Reading a nanobody interface on a bacterial DUF433 domain protein, one change at a time

Our target is a DUF433 domain-containing protein from bacteria, and the sequence shown may be just one domain of it. The binder is a nanobody, a single antibody domain that reaches its target mainly through three loops, CDR1, CDR2 and CDR3. Poses and outcomes alike are computed, not measured: each change in binding reflects how a structure prediction model rates that variant's interface. Residues are numbered straight along each chain, not by an antibody scheme.

Target sequence: MIEKSYVEKREGGYWVADSRVSLDSIVYAFLEGHTAESIQQSFPVLTLEQVYGSITYYLANGESIDAYLQEQQAAFEALKDKLRRRHPQMAQRMAEIKQQRQAAQA
Starting binder sequence: DVQLQESGGGLVQAGGSLRLSCAASGSISSLLAIGWWRQAPGKEREFVARITKLGLIKLADSVKGRFTISIDSAENTLALQMNRLKPEDTAVYYCFAVRFGNYWGQGTQVTVSS

Backbone model:
């Protein structure tokens, strides 16, 4: 029997195996109290097995993944600040467009 | 197994404030995350806020700038400070916790009158 891997480490990040879905996305949804079934509905490209496998991977590797997520969040905030300083009107316009689209779908 | 008990709900006028509390039976420091969901009449439950074990906070877009989530480690309680309340915030608010699964409180009613 071949051992099955649900999470791949590549490009400095963690990913659900055989997909373009980040482990970050699955873990954050899990930490918001979503069930695996609810998560799968949000990421229909994944099977329920891939979702459960990703959650299990996180539970088994929590300290290292938590540290990774904290580092990723810090890097993302630093990038946002840099873009805001260089392109304040563009960043503001993009946020306005996103808000208008979300409000129209409400 | 984690037992959760909410308190602090009630009736408040629009523009007012409430502070919800959630007491946990085990140490909050042992949880992966703890937070709040709410369910308005006739609507599906929606995420409100949570704190992870590392202190990472997420708030739903609809409450950002108005709600604050915090942990009091000495009291072993989770708090939700709700300011500038709107009638749309009327809901049953549920405390939830994540460890090896999800745990939920019984909920506390918040009613915001116009």
């Amino acid at each position: 029997m071949i051992e099955k891997s649900y999470v791949e480490k590549r490009e400095g990040g963690y990913w659900v195996a055989d997909s373009r879905v980040s482990l970050d996305s699955i873990v954050y949804a899990f930490l918001e109290g979503h069930t695996a079934e609810s998560i799968q509905q949000s990421f229909p490209v994944l099977t329920l097995e891939q979702v459960y496998g990703s959650i299990t991977y996180y539970l088994a590797n929590g300290e290292s993944i938590d540290a990774y997520l904290q580092e990723q969040q810090a890097a993302f905030e630093a990038l946002k600040d840099k873009l805001r300083r260089r392109h304040p009107q563009m960043a503001q316009r993009m946020a306005e467009i996103k808000q208008q689209r979300q409000a129209a779908q409400a | 197994d984690v037992q959760l008990q909410e308190s602090g709900g009630g009736l408040v006028q629009a523009g007012g404030s409430l502070r919800l509390s959630c007491a946990a039976s085990g140490s909050i420091s042992s949880l992966l995350a703890i937070g709040w969901w709410r369910q308005a009449p006739g609507k599906e439950r929606e995420f409100v806020a949570r704190i992870t074990k590392l202190g990472l906070i997420k708030l739903a877009d609809s409450v950002k700038g108005r709600f604050t989530i915090s942990i009091d480690s000495a009291e072993n309680t989770l708090a939700l400070q709700m300011n500038r309340l709107k009638p749309e915030d009327t809901a049953v608010y549920y405390c939830f916790a994540v460890r090896f699964g999800n745990y939920w409180g019984q909920g506390t009613q918040v009613t915001v009158s116009s």

Let's see how the starting design sits. It covers a patch made of helices and a short loop. From the binder's CDR1, Ala33 rests on target Leu31. In CDR2, Arg50 and Lys58 both lie against target Glu32, with Lys58 forming a salt bridge, while Leu54 sits further along on Asp66 and Gln70. From CDR3, Phe96 covers Glu32 and Gly33, Val98 covers Phe30 and Leu31, and Asn102 hydrogen-bonds to the backbone of Gly33. Two framework residues join in: Phe47 against Glu32, and Trp37, which lies on His34 and hydrogen-bonds to the backbone of Glu32.

1. Our first step is A33S/F100Y, one change in CDR1 and one in CDR3. Once both are made, the binder is predicted to grip the target more tightly than the starting design does. Ala33 only rested on target Leu31; Ser33 still does, and its hydroxyl adds a hydrogen bond to that residue's backbone. Phe100 had no steady partner, and Tyr100 merely grazes Leu59. The new hydrogen bond may help, but the two changes came together, so neither can claim the gain. Both are carried forward.

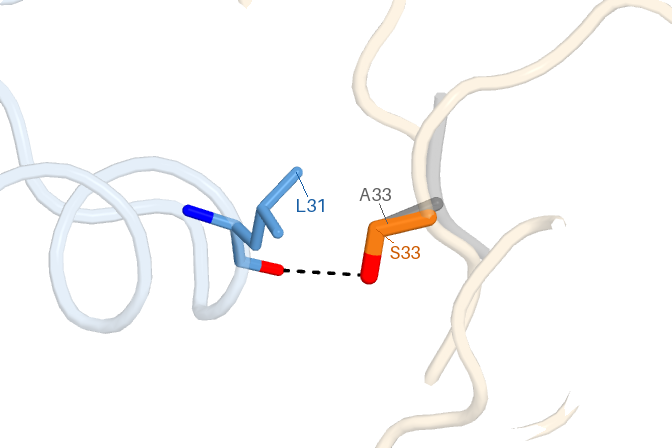
Close-up of A33S, with the old side chain in gray, the new one in orange and target residue Leu31 in blue. Each close-up shows one of several predicted models, with close polar atoms joined by dashes; the discussion ignores those that don't recur across predictions.

2. Next comes L54W/L56F, two larger aromatic side chains in CDR2. Regarding the target, this variant is modelled as a worse binder than the best design so far. Leu54 lay on target Asp66, and Trp54 lies there too, gaining no new partner for its size. Leu56 rested on Gln73, and Phe56 adds Gln70. Nothing in these contacts accounts for the loss, and the pair doesn't tell us which change is responsible. Leu54 and Leu56 stay.

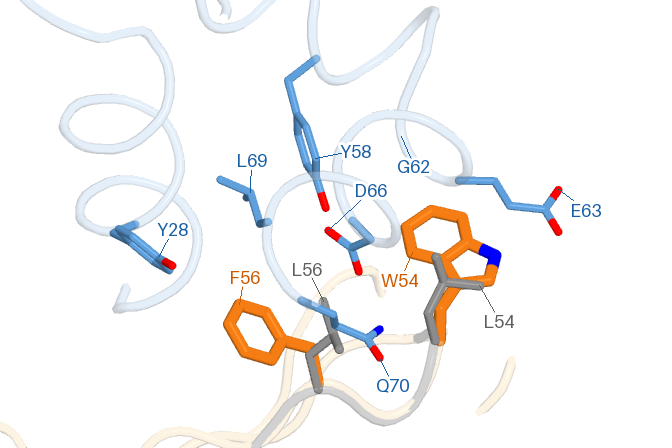
Close-up of L54W/L56F, the old binder laid onto the new pose, with target residues Tyr28, Tyr58, Gly62, Glu63, Asp66, Leu69 and Gln70.

3. Now L32R, in CDR1. Due to this change, the interaction is strongly reinforced, according to the prediction. Leu32 was only brushing target residues Phe30, Leu31, Tyr58 and Leu59. Arg32 settles firmly on Tyr58 and Leu59 and hydrogen-bonds to the backbone of Leu59. Nearby, the binder's Leu56 also picks up Tyr28. A likely reason is that arginine is long enough to lie along greasy neighbors while its charged end finds a polar partner, which leucine cannot do. Arg32 is carried forward.

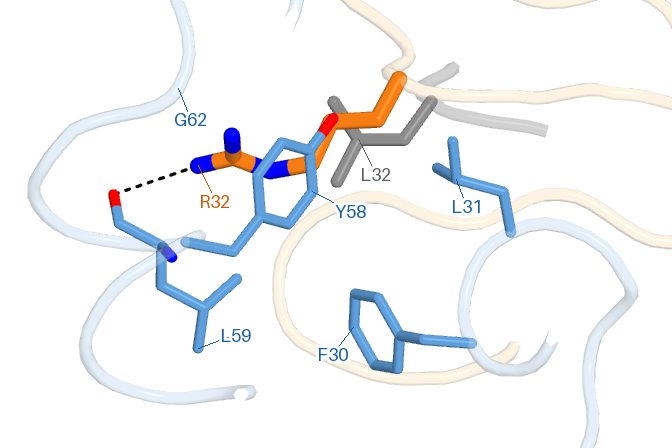
Close-up of L32R, with target residues Phe30, Leu31, Tyr58, Leu59 and Gly62.

4. With Arg32 in place, we take L54W in CDR2 by itself. The likely effect is that binding gets stronger. Leu54 covered target Asp66 and Gln70, and its backbone hydrogen-bonded to Gln70. That bond is gone, and the pose shifts, but Trp54 now spreads over Tyr28, Leu31, Asp66, Leu69 and Gln70. The broad aromatic surface probably pays for the lost bond by covering more greasy area. In step 2 the same change came with L56F and without Arg32, so we can't say which difference matters. Trp54 is carried forward.

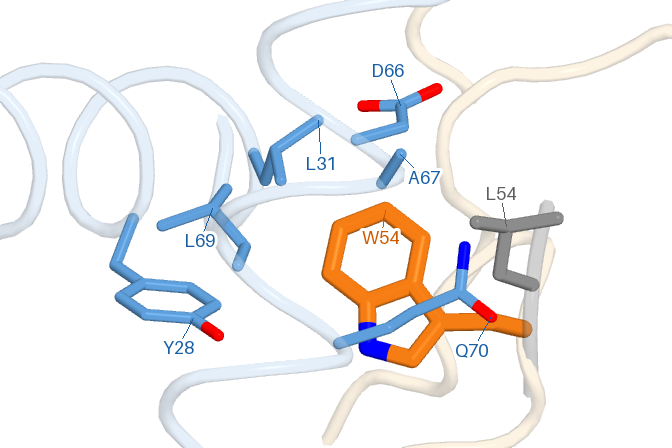
Close-up of L54W, with target residues Tyr28, Leu31, Asp66, Ala67, Leu69 and Gln70.

5. L56F, also in CDR2, now gets its own test. Once it is made, the binder should grip the target about as tightly as the best design so far does. Leu56 rests on target Tyr28 and Gln73, and Phe56 rests on the same two. Both side chains are greasy and find the same partners, which probably explains the even result. It doesn't settle what went wrong in step 2, where the surroundings were different. The design keeps Leu56.

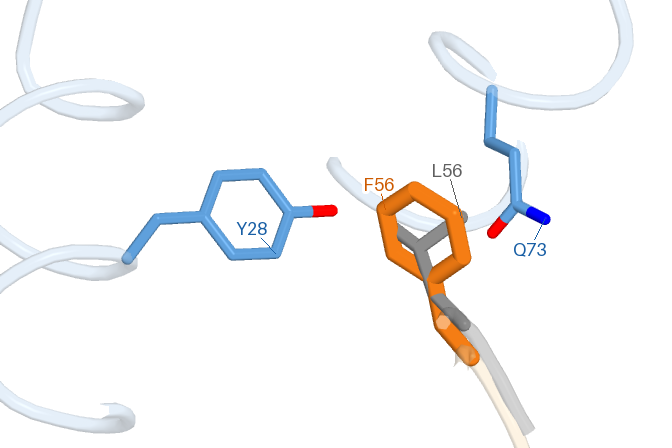
Close-up of L56F, with target residues Tyr28 and Gln73.

6. We move to CDR3 with F96R. Regarding the target, this variant is predicted to be a far worse binder than the best design so far. Phe96 covered Glu32 and Gly33, whereas Arg96 keeps only Gly33. One might hope for a salt bridge with target Glu32, but it is the binder's Arg50 that forms one. Trp37 also leans onto Glu32 and Gly33, while Asn102 loses both its packing and its hydrogen bond at Gly33. Putting a charge where a greasy ring sat is the probable cost. Phe96 stays.

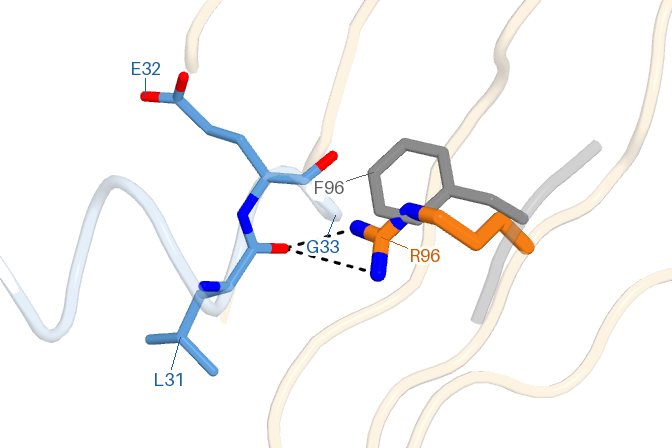
Close-up of F96R, with target residues Leu31, Glu32 and Gly33.

7. This step is S33Y/R99Q, joining CDR1 and CDR3. Due to the pair, the interaction is expected to be badly undermined. Ser33 had been resting on target Leu31 and hydrogen-bonding to its backbone, and Arg99 had only been grazing Leu59. The model places the new variant too uncertainly for its contacts to be read. Tyrosine is much bulkier than serine, so crowding beside Leu31 is a fair suspicion, but R99Q came along and the blame can't be assigned. Neither change is kept.

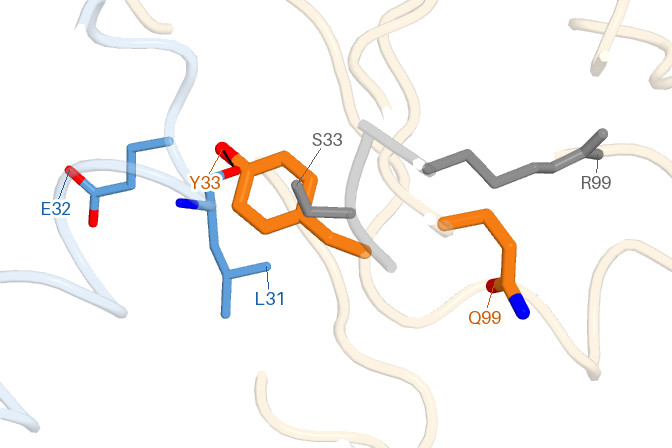
Close-up of S33Y/R99Q, with target residues Leu31 and Glu32.

8. Here we try R50K/N102T, in CDR2 and CDR3. The likely effect is that binding gets much weaker. On paper Lys50 does well: it stays against target Glu32, forms a salt bridge with it and hydrogen-bonds to the backbone of Tyr28. Thr102 does less, since it only skims Phe30 and Gly33, where Asn102 had packed on Gly33 and hydrogen-bonded to its backbone. The smaller side chain at 102 may leave that spot poorly filled, though the pair doesn't isolate it. The best design so far is unchanged.

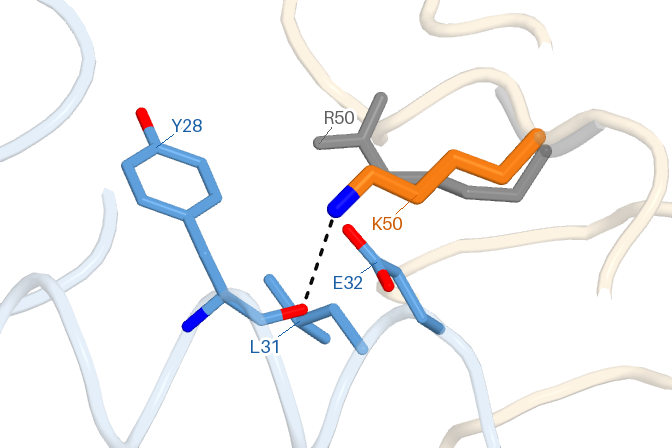
Close-up of R50K, with target residues Tyr28, Leu31 and Glu32.

9. R50F/L56F puts two phenylalanines into CDR2. Once both are made, the binder is predicted to grip the target about as tightly as the best design so far does, though the pose shifts. Phe50 keeps target Glu32 and adds Tyr28 and Leu31. Phe56 keeps Tyr28 and Gln73 and adds Asp66, Leu69 and Gln70. The binder's Thr52 also reaches Leu31 and Asp66. Against that, Trp54 gives up Tyr28 and Leu69, and Arg32 gives up Tyr58. The gains and losses seem to balance. Neither change is kept.

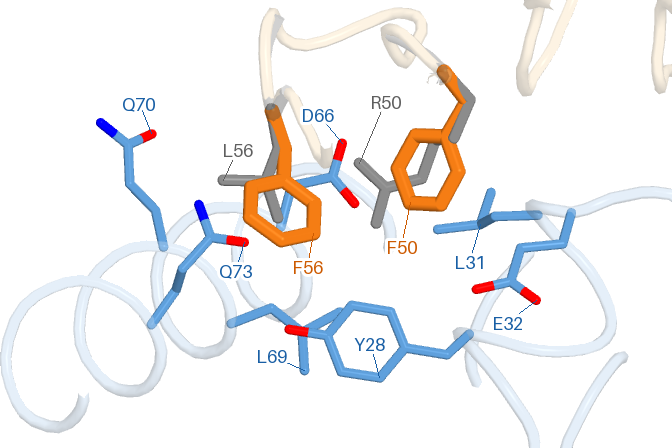
Close-up of L56F/R50F, the old binder laid onto the new pose, with target residues Tyr28, Leu31, Glu32, Asp66, Leu69, Gln70 and Gln73.

10. R50F returns, this time with F96L in CDR3. Regarding the target, the R50F/F96L variant is computed to be as good a binder as the best design so far. Phe50 covers Leu31 as well as Glu32, while Leu96 only skims the Glu32 and Gly33 that Phe96 had covered. Trp37 moves onto those two residues, and Arg32 adds Leu31. Leucine is smaller than phenylalanine but still greasy, which may be why the site tolerates it. One change could be hiding the other's cost. The design stays as it was.

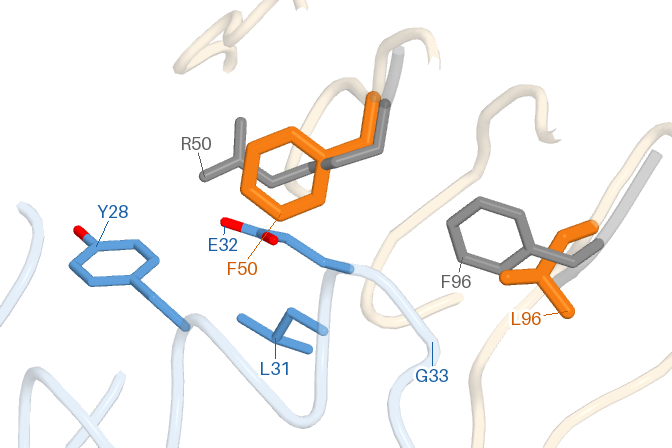
Close-up of R50F/F96L, with target residues Tyr28, Leu31, Glu32 and Gly33.

11. Back to position 54 in CDR2, with W54F. Due to this change, the interaction is predicted to be undermined. Trp54 spread over target residues Tyr28, Leu31, Asp66, Leu69 and Gln70, and Phe54 holds only Asp66 and Gln70. Both are aromatic, so the probable difference is size: the smaller ring no longer covers the greasy part of the patch. Trp54 stays.

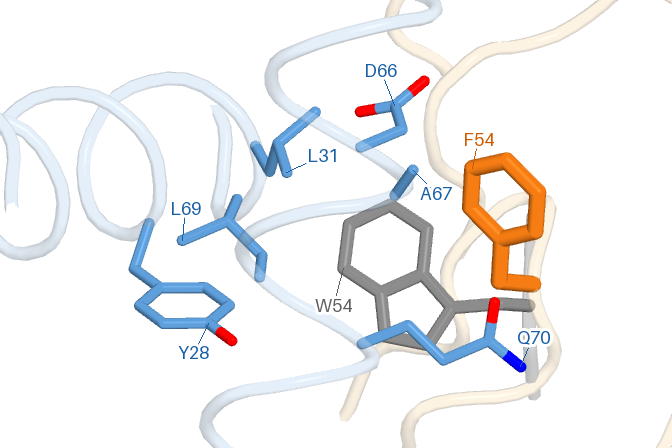
Close-up of W54F, with target residues Tyr28, Leu31, Asp66, Ala67, Leu69 and Gln70.

12. N102L takes a polar CDR3 residue and makes it greasy. The likely effect is that binding gets neither stronger nor weaker. Asn102 lay on target Gly33 and hydrogen-bonded to its backbone. Leu102 loses the bond but still lies on Gly33, and elsewhere Arg50 forms a salt bridge with Glu32. Leucine's bulk, perhaps with that new charge pairing, may make up for the missing bond. The design keeps Asn102.

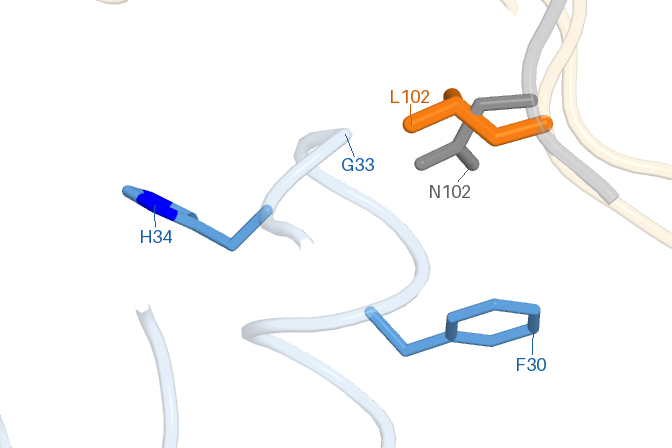
Close-up of N102L, with target residues Phe30, Gly33 and His34.

13. We return to CDR1 with S33I. Once it is made, the binder is expected to grip the target far more loosely than the best design so far does. Ser33 sits against target Leu31 and hydrogen-bonds to its backbone. Ile33 cannot make that bond, and the model's placement is too unsure to show what it touches instead. Isoleucine is greasy, as Leu31 is, so the likelier trouble is its extra bulk. Ser33 stays.

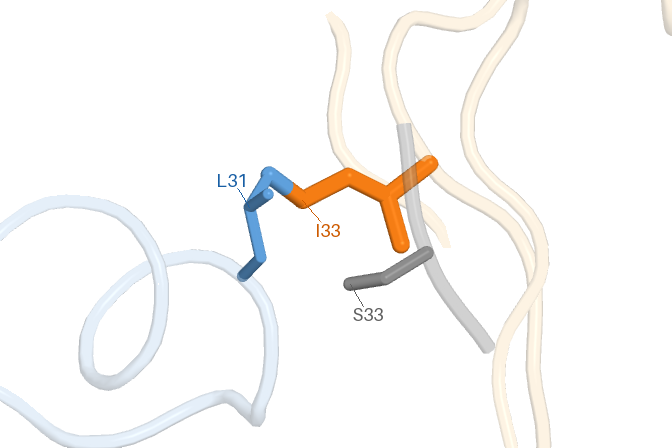
Close-up of S33I, with target residue Leu31.

14. In CDR3, F96Y keeps the ring and adds a hydroxyl. Regarding the target, this variant is predicted to be as good a binder as the best design so far. Phe96 covers Glu32 and Gly33. Tyr96 does the same and hydrogen-bonds to the backbone of Leu31 and Glu32. Those bonds look like a bonus, yet no gain is predicted, perhaps because the hydroxyl must give up water to form them. Phe96 stays.

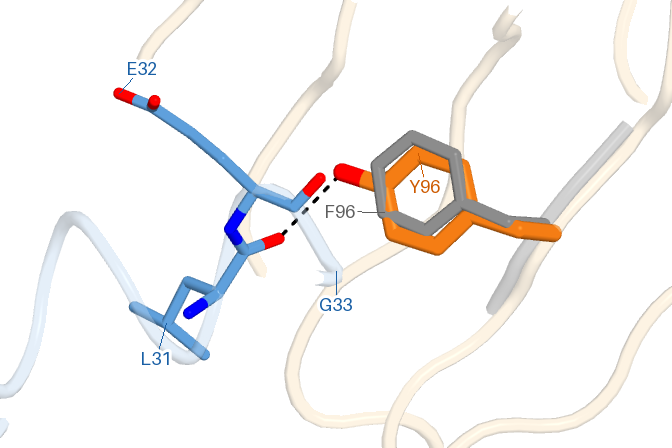
Close-up of F96Y, with target residues Leu31, Glu32 and Gly33.

15. S33P brings proline to the same CDR1 position as step 13. Due to this change, the interaction is badly undermined, in the model's view. The hydrogen bond from Ser33 to the backbone of Leu31 is no longer possible, and again the pose is too doubtful to read new contacts. Proline is bulkier than serine and stiffens the chain, and either could disturb a close fit. Ser33 stays.

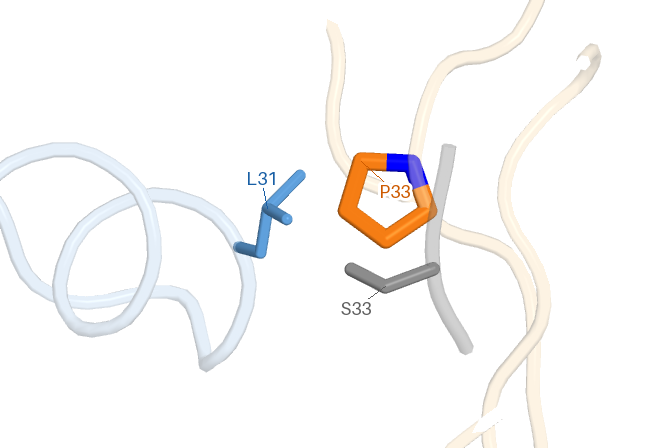
Close-up of S33P, with target residue Leu31.

16. L56N swaps a greasy CDR2 side chain for a polar one. The likely effect is that binding gets neither stronger nor weaker. Leu56 rests on target Tyr28 and Gln73. Asn56 keeps both and adds a hydrogen bond to Gln73, and Arg50 now reaches Tyr28. Gln73 is polar, so asparagine suits it, and that probably offsets the lost greasy surface. The design keeps Leu56.

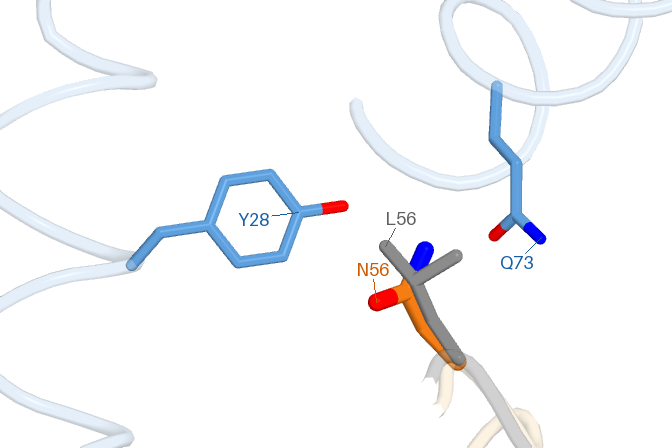
Close-up of L56N, with target residues Tyr28 and Gln73.

17. S33A/Y100F restores the starting residues at both positions from step 1. Once the pair is made, the binder should grip the target about as tightly as the best design so far does. Ala33 still rests on Leu31 but lacks serine's hydrogen bond to its backbone. Phe100 grazes Phe30 and Leu59, just as Tyr100 did. The small side chain at 33 seems to matter more than its hydroxyl, at least now that Arg32 and Trp54 are present. Ser33 and Tyr100 stay.

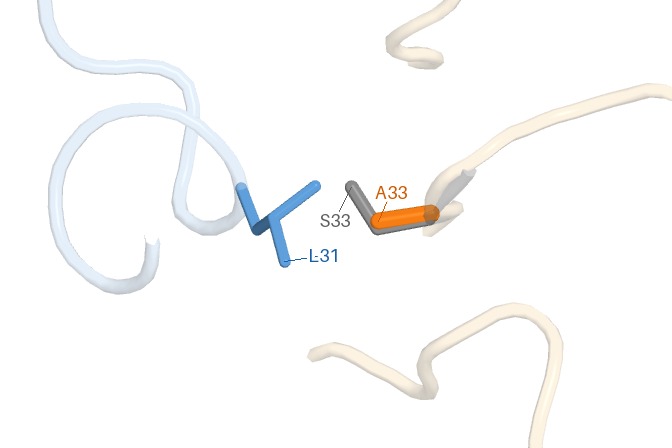
Close-up of S33A, with target residue Leu31.

18. This step is R32I/F96Q, across CDR1 and CDR3. Regarding the target, the variant is modelled as a far worse binder than the best design so far. Arg32 lay on Tyr58 and Leu59, and Ile32 keeps only Leu59. Phe96 covered Glu32 and Gly33, and Gln96 merely skims them and Leu31. The pose shifts, and Trp37 loses His34 and its hydrogen bond to the backbone of Glu32. Each swap gives up good contact, but the pair can't be divided. Neither change is kept.

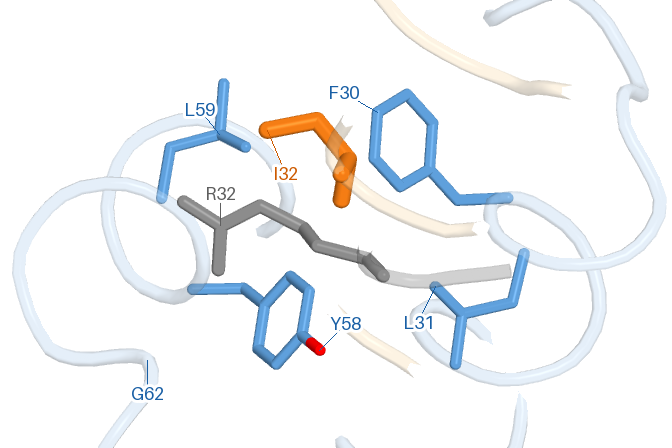
Close-up of R32I, with target residues Phe30, Leu31, Tyr58, Leu59 and Gly62.

The best design overall is therefore the one reached in step 4, which carries A33S, F100Y, L32R and L54W. It is predicted to bind far better than the starting design, with a confidently modelled interface.

Final binder sequence: DVQLQESGGGLVQAGGSLRLSCAASGSISSLRSIGWWRQAPGKEREFVARITKWGLIKLADSVKGRFTISIDSAENTLALQMNRLKPEDTAVYYCFAVRYGNYWGQGTQVTVSS

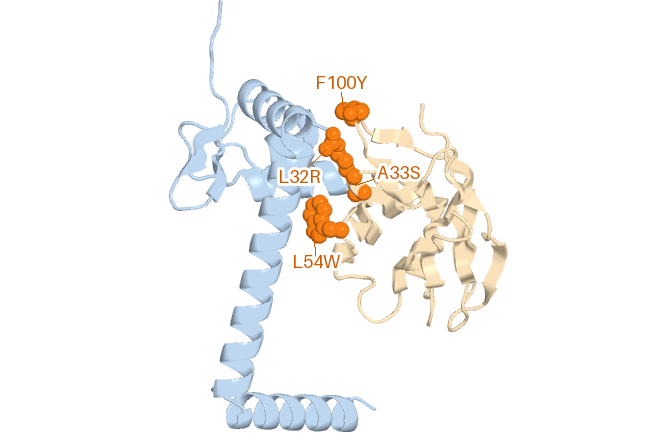
The whole final complex, target in pale blue and binder in pale orange, with the side chains that differ from the start shown as orange spheres.

So what does this target want from a binder? The predictions favor a long arginine at 32, lying on Tyr58 and Leu59; its hydrogen bond from step 3 is absent from the final pose, so the packing looks like the steadier part. They favor a tryptophan at 54, broad enough to span Tyr28, Leu31 and Leu69, where leucine and phenylalanine both fall short. Position 33, beside Leu31, wants something small: serine and alanine serve, while isoleucine and proline fail badly.

Position 96, over Glu32 and Gly33, suits an aromatic ring. Leucine passes alongside R50F, arginine is to be avoided, and glutamine is doubtful, having failed only in a pair. Position 102 accepts asparagine or leucine, with threonine under suspicion. Position 56 is forgiving, and position 50 takes arginine or, in pairs, phenylalanine. Trp37, Phe47, Lys58 and Val98 hold their places from start to finish but were never varied, so their importance is only presumed. Above all, an added hydrogen bond or salt bridge is no promise of predicted gain here; a side chain of the right size, well packed, is the better guide.